Researcher: The target is a VOC domain-containing protein from Pseudomonadota, possibly a single domain of it: MRFTVDRLDHIVLTVRDRIVSASWYQRVLGMDIEEYGRNNRVALSFGGQKINLRPENAEGWETAEGASAGTSDLCFTTAIPSADVIRHLEACGVAVIEGPVARLGALGPITSVYCRDPDGNLIELASYKG

The starting binder is a nanobody: EVQLLESGGGEVQPGGSLRLSCAASGFSITLKAMSWYRQAPGKQREWVSIIWPDGFTDYAESVKGRFTISRDNAKNTLYLQMSSLRAEDTAVYYCARRVNFDTLDYGEAVAYWGQGTLVTVKP

Structure prediction before any mutation:
């Protein structure tokens, strides 16, 4: 038997304010907000994947040794062309840091647009369609 | 049971002000985008404003600069402050909870509506 993994199922993102972050990802990136567990934990679902939002001050929730808000650099793919991504970010009041720029994604060439989330995490929005 | 109850409507002179309230029950508005819509007599219901939990707001062009949406999560209540009212603002105003779909430029779905509150701006 050859051991292998299939795909990334979820990550845990450390955030300063789970309500602000959840709303931002839903409003700007179109993710769905899910509440779960007895402690009103919040997750974001999109594309068959999940981001769990961990408050910086959470107790009893093990996470990465160096976790703090604003330390993530994430790329999400979209079928939306980069020009439309830029128009959308502008409509959402989100500054475009860089882009459109050519990059290389996991499946080949992409066009990328960059912004920041509420905690300053770097967010890349990648289109394989240009 | 999810319920939305609008109040604060009434008659007002042109240039006047009103504040509408929407009391939500059966759910918390804390993580929900909340909206106002209106329907003038004989017309289609139209979007007026939205507020997101992260504080972002947006308005229909026809009301920009005159209407202010706000929320009080502790009271589970949505507000619409209307000022500089005009005859064309006469409508039944509805509070709505948005069911979000997909991303860019795809439509909003409204999951729940209130019964509405009538605003009449005299000619």
């Amino acid at each position: 038997m050859r051991f292998t993994v299939d795909r990334l199922d979820h990550i845990v993102l450390t955030v300063r304010d789970r309500i602000v972050s959840a709303s931002w990802y839903q409003r700007v990136l179109g993710m769905d907000i899910e509440e779960y567990g007895r402690n009103n934990r919040v997750a974001l679902s999109f594309g068959g994947q999940k981001i769990n939002l961990r408050p910086e001050n959470a107790e009893g929730w093990e996470t990465a040794e160096g976790a703090s808000a604003g330390t993530s650099d994430l790329c999400f793919t979209t079928a939306i062309p980069s020009a439309d991504v830029i128009r959308h970010l502008e409509a959402c009041g989100v500054a475009v840091i860089e882009g459109p720029v050519a990059r290389l994604g996991a499946l080949g060439p992409i066009t990328s647009v960059y912004c920041r989330d509420p905690d300053g995490n770097l967010i890349e929005l990648a289109s394989y369609k240009g | 049971e999810v319920q939305l109850l609008e109040s604060g409507g009434g008659e007002v002179q042109p240039g006047g002000s009103l504040r509408l309230s929407c009391a939500a029950s059966g759910f918390s508005i804390t993580l929900k985008a909340m909206s106002w819509y209106r329907q003038a007599p004989g017309k289609q219901r139209e979007w007026v404003s939205i507020i997101w939990p992260d504080g972002f707001t947006d308005y229909a062009e026809s009301v920009k600069g005159r209407f202010t949406i706000s929320r009080d999560n502790a009271k589970n209540t949505l507000y619409l402050q209307m000022s500089s009212l005009r005859a064309e603002d006469t409508a039944v105003y509805y509070c709505a909870r948005r069911v979000n779909f997909d991303t860019l430029d795809y439509g909003e779905a409204v999951a729940y509506w209130g019964q509405g509150t009538l605003v009449t701006v005299k000619p």

How does it sit?

Modeller: All structures and binding effects here are computed and would need confirming by experiment. Numbering is sequential along each chain. In the binder's CDR1, T30 and L31 rest on target I19, and L31 also meets target E35. CDR2 lies against a helix, with W52 on target Q26 and R27, P53 on target S23, and F56 on target R27 and C92. Binder D54 touches target V20, hydrogen-bonds to target S23 through both backbone and side chain, and forms a salt bridge with target R27.

Researcher: What does the binder mutation P53T do?

Modeller: Predicted affinity is much lower. Proline sat against target S23, and with threonine the binder has no reliable placement. The rigid ring may hold CDR2 in shape.

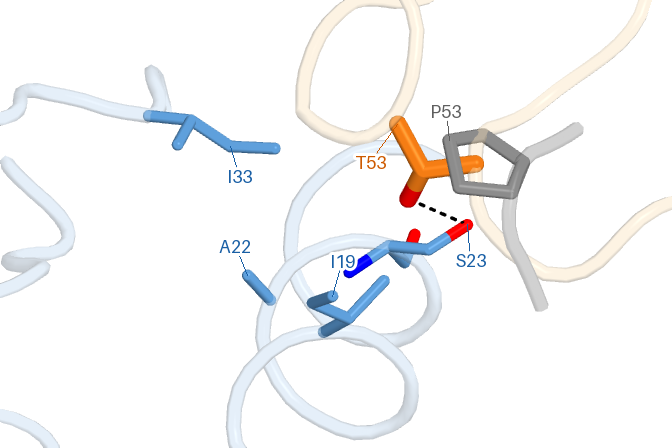
P53T near target I19, A22, S23 and I33, with the old side chain gray, the new one orange and target residues blue. Only one of the repeated predictions is pictured each time, with dashes for its possible hydrogen bonds; only those that persist from model to model count as bonds in the text.

Researcher: And L31I+F56L+N100L?

Modeller: It ranks worse. Two packing residues change, along with a CDR3 residue that grazed target Q26. No clear pose remains, and their effects cannot be separated.

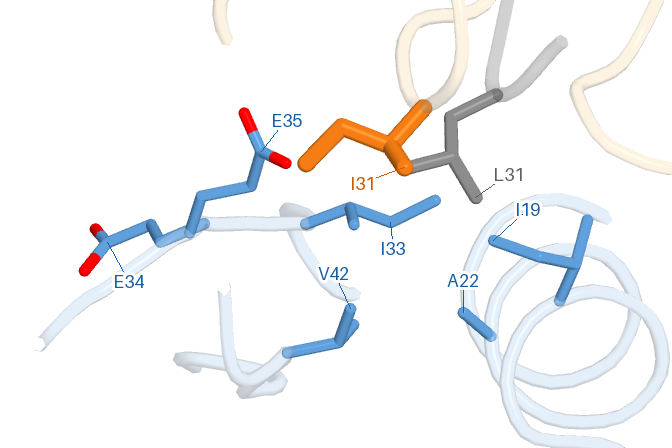
L31I near target I19, I33 and E35.

Researcher: What about P53M+D54Y+Y106W?

Modeller: Predicted binding is greatly reduced, and the placement is uncertain. Binder Y106 had no lasting contact, so losing the proline and the aspartate on target S23 is the likelier cause.

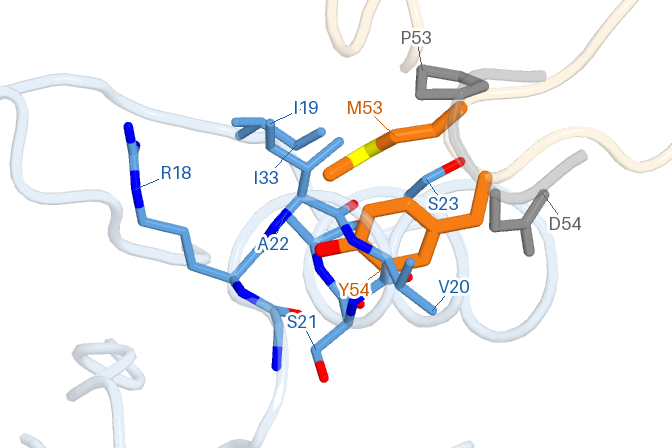
D54Y and P53M on the earlier pose, near target I19, V20 and S23.

Researcher: T30V+W52Y+T103Q?

Modeller: This is expected to reduce affinity. It alters side chains that met target I19, Q26 and R27, but without a dependable pose the contacts cannot explain the loss.

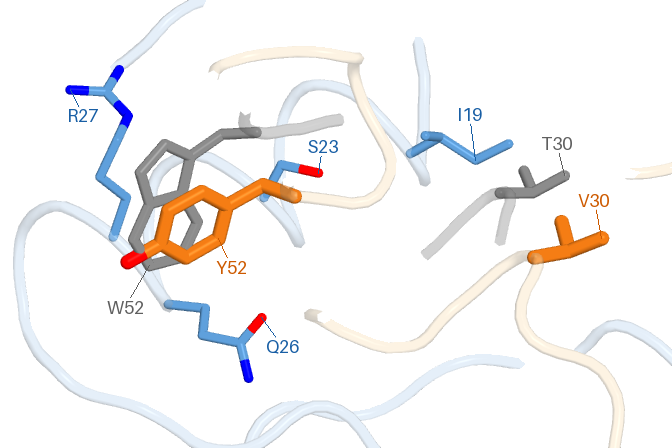
W52Y and T30V near target I19, Q26 and R27.

Researcher: How does W52S+D54V+F56Y fare?

Modeller: It ranks far worse and finds no settled position. All three original residues engaged target R27, and valine cannot replace aspartate's salt bridge, which may contribute.

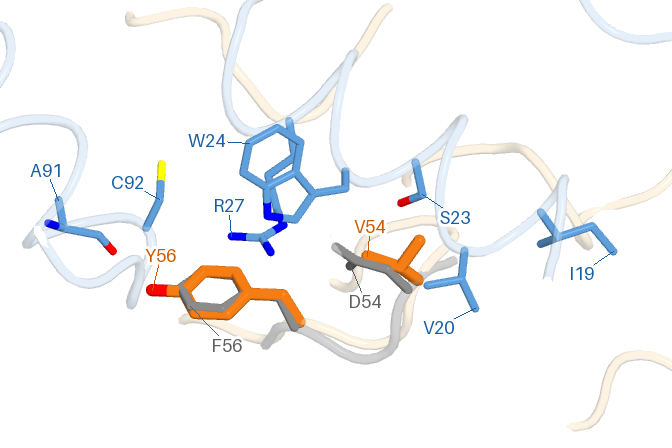
D54V and F56Y on the earlier pose, near target S23, R27 and C92.

Researcher: And F56Q+R98L+N100R?

Modeller: Predicted binding is improved, making this the running best. Q56 only grazes target R27, and neither L98 nor R100 has a lasting contact. The binder shifts: L31 gains target I33, and T103 hydrogen-bonds to target H88. Meanwhile T30 leaves target I19, and D54 loses target V20 and its salt bridge. No single mutation can be credited for this trade.

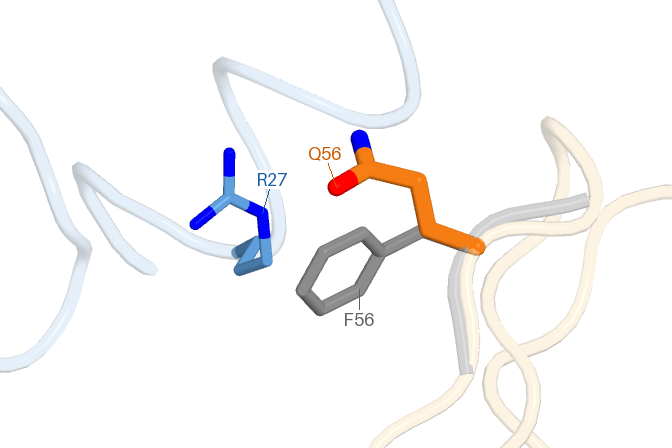
F56Q near target R27, with the old binder laid onto the new pose.

Researcher: From there, P53Q+D54T+V99G?

Modeller: Predicted affinity is far lower, with no trustworthy pose. Both residues on target S23 are replaced, and glycine may also loosen CDR3, where V99 brushed target D32.

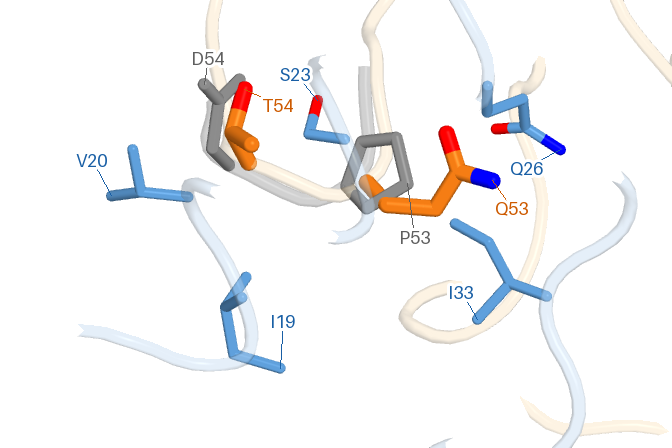
D54T and P53Q on the earlier pose, near target V20 and S23.

Researcher: What about T30I+Q56F+V110E?

Modeller: This mutant ranks better and becomes the running best. I30 reaches target I19, a hydrophobic partner suited to isoleucine, and the restored F56 lies against target R27. D54 regains target V20, though T103 loses its bond to target H88. E110 makes no stable contact. The added packing plausibly helps, but no mutation is isolated.

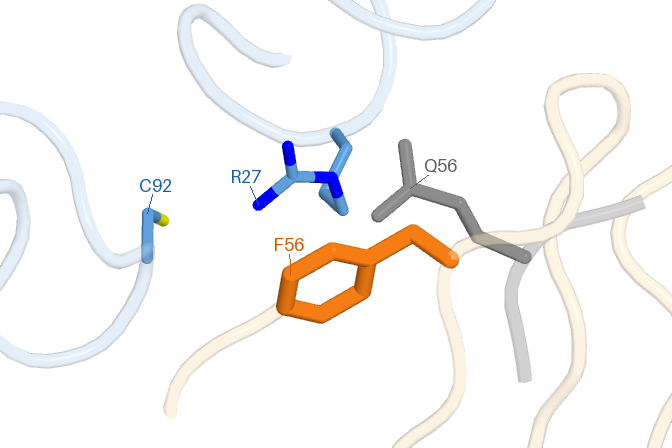
Q56F near target R27 and C92.

Researcher: L31V+W52I+L104V?

Modeller: Predicted binding is sharply reduced, and the binder cannot be placed reliably. All three side chains shrink. Valine may fall short of target I19, I33 and E35, which L31 reached, although the other mutations could matter too.

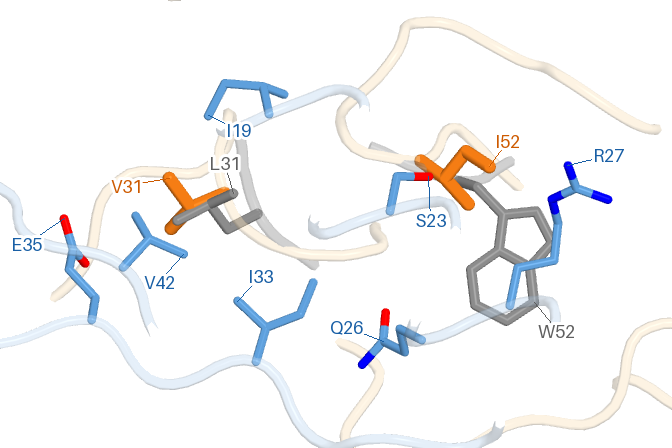
L31V and W52I near target I19, Q26, R27 and E35.

Researcher: And L31Y+F101Y+T103E?

Modeller: It ranks worse. Y31 keeps target I19 and E35 and exchanges target I33 for A22 and V42, while D54 recovers its salt bridge. Binder positions 101 and 103 lose their faint contacts. With so much gained, the contacts do not readily explain the result.

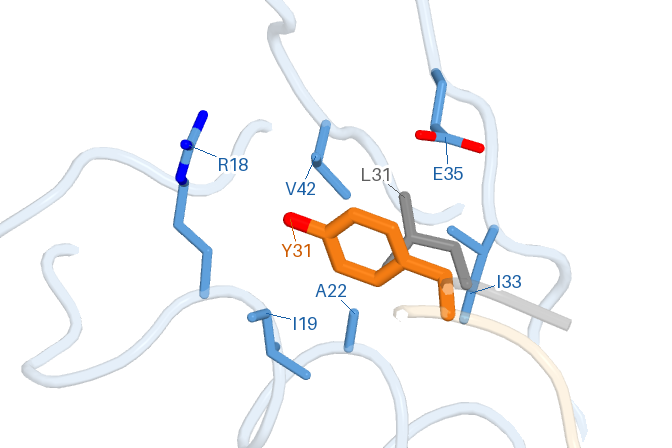
L31Y near target I19, A22, E35 and V42.

Researcher: What does P53T do in this background?

Modeller: Again, predicted affinity is much lower. Proline's contact with target S23 gives way to an uncertain pose, so the mutations carried forward do not seem to ease the need for it.

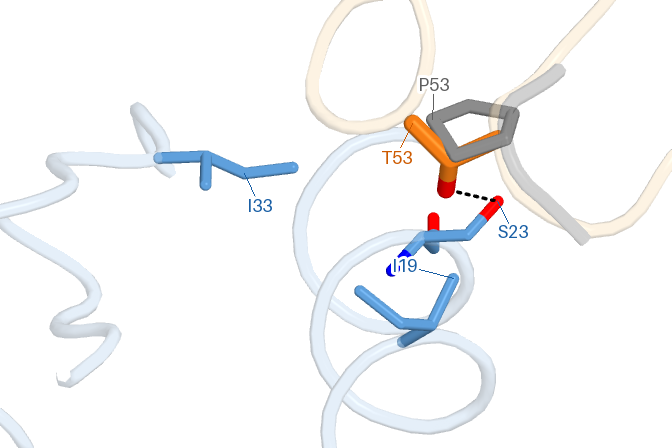
P53T near target I19, S23 and I33.

Researcher: F101W alone?

Modeller: Predicted binding is essentially unchanged, so F101 stays. The larger ring rests more fully on target Q26, and T103 hydrogen-bonds to target H88 again. Extra contact need not bring higher predicted affinity.

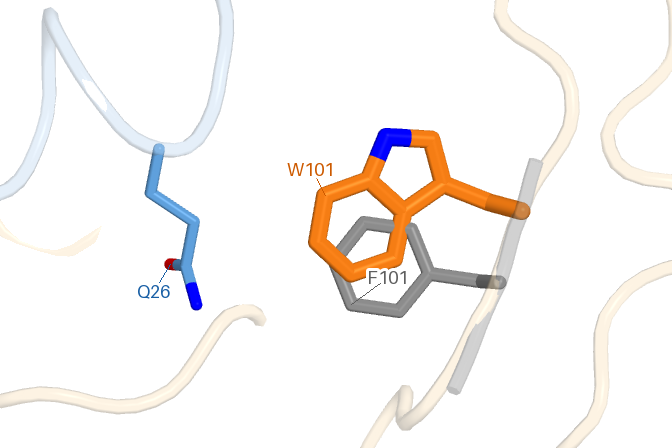
F101W near target Q26.

Researcher: How about W52V+D54I+F101V?

Modeller: That ranks far worse, with no convincing placement. Two aromatic rings near target Q26 disappear, and isoleucine cannot make aspartate's side-chain hydrogen bond to target S23. Either loss could matter.

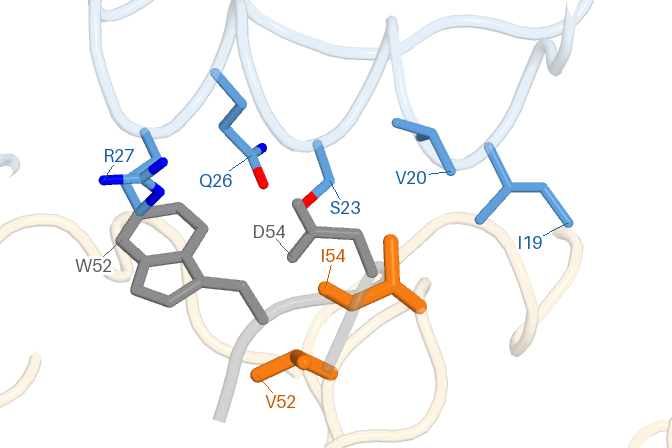
D54I and W52V near target V20, S23, Q26 and R27.

Researcher: And P53L?

Modeller: It is expected to reduce affinity greatly, and the pose is unresolved. A hydrophobic side chain does no better beside target S23 than threonine did, suggesting that proline's compact shape or backbone constraint is what counts.

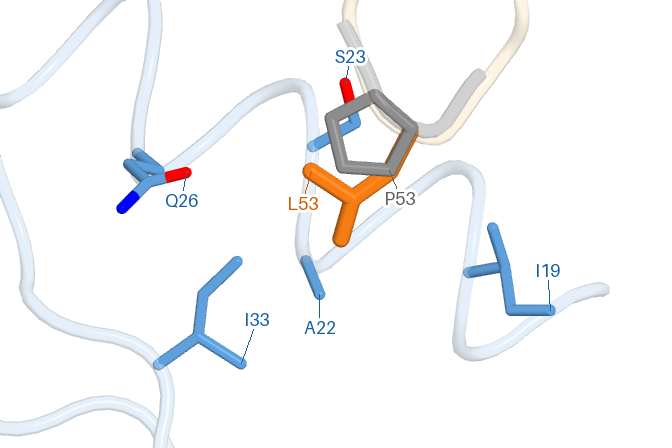
P53L near target I19, A22 and S23.

Researcher: D54G?

Modeller: Predicted affinity is far lower, with no reliable pose. This isolates position 54. Glycine removes the side chain that touched target V20 and bonded to target S23, and it adds flexibility, so aspartate probably anchors the loop.

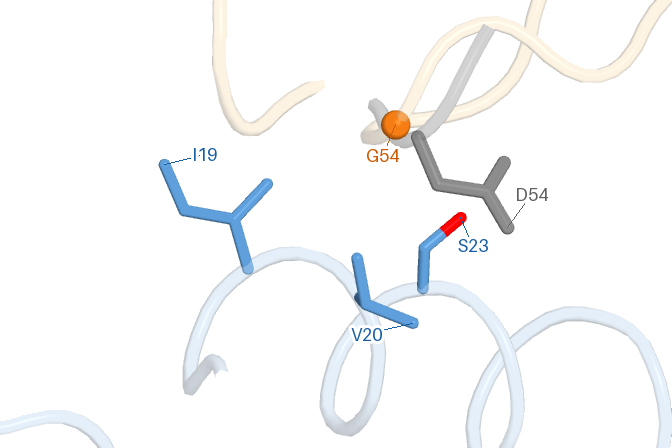
D54G on the earlier pose, near target I19, V20 and S23.

Researcher: What about P53Y+F56L+F101Q?

Modeller: Predicted binding is reduced. In a shifted pose, Y53 spreads over target I19, A22, S23 and I33 and hydrogen-bonds to target Q26 and E35. However, L56 and Q101 hold no lasting contacts, L31 leaves target I19, and D54 leaves target V20. Tyrosine may fit only at its neighbours' expense.

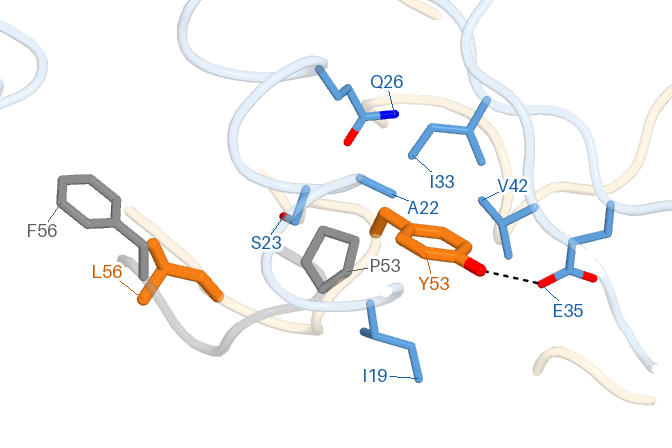
P53Y and F56L near target I19, S23, Q26 and E35.

Researcher: And W52T?

Modeller: This is expected to enhance affinity greatly, and it becomes the running best. Threonine gives up target Q26 but keeps target R27. D54 gains target W24 and recovers the salt bridge to target R27, while F56 reaches target C92. Removing the bulky ring may let CDR2 seat more closely. The earlier serine, valine, isoleucine and tyrosine here all came with other mutations, so their own effects are unknown.

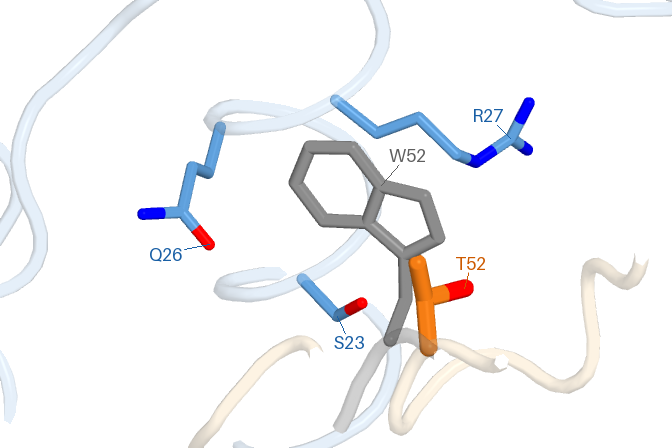
W52T near target S23, Q26 and R27.

Researcher: From there, R100D?

Modeller: It ranks far worse. In the running best, binder R100 forms a salt bridge with target D32. Aspartate loses it and probably repels that acidic residue. The losses spread: L31 leaves target E35, F101 leaves target Q26, and L104 leaves target R87.

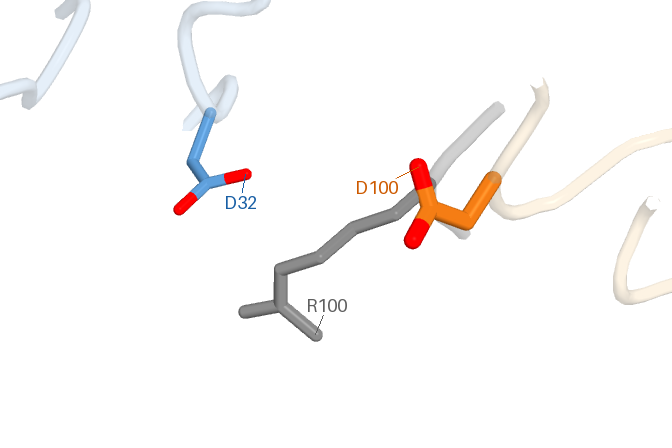
R100D near target D32.

Researcher: Which design is best overall?

Modeller: The one carrying T30I+W52T+R98L+N100R+V110E, which ranks far better than the start and has a confidently predicted interface: EVQLLESGGGEVQPGGSLRLSCAASGFSIILKAMSWYRQAPGKQREWVSIITPDGFTDYAESVKGRFTISRDNAKNTLYLQMSSLRAEDTAVYYCARLVRFDTLDYGEAEAYWGQGTLVTVKP

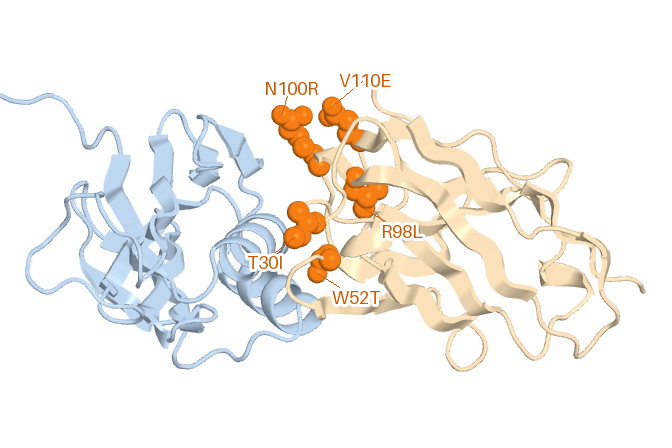
The final complex, with the target pale blue, the binder pale orange and side chains that differ from the start as orange spheres.

Researcher: What does this target want from a binder?

Modeller: The predictions favor a CDR2 fitted closely to the target helix: small threonine at 52, proline at 53 against target S23, aspartate at 54 bonding to target S23 and R27, and phenylalanine at 56 over target R27 and C92. In CDR1, they favor aliphatic I30 and L31 on target I19, with K32 pairing with target E35.

In CDR3, they favor a positive R100 facing target D32. Around it, the V99 backbone bonds to target Q26, F101 covers target Q26 and R27, and T103 and L104 lie along the target helix bearing R87, A91 and C92. L98 and E110 arrived with other mutations and have no demonstrated role.

The predictions argue against replacing P53 or D54, restoring tryptophan at 52, or putting a negative charge at 100. Larger rings at 31 and 101 add contacts but show no predicted benefit in these mutants.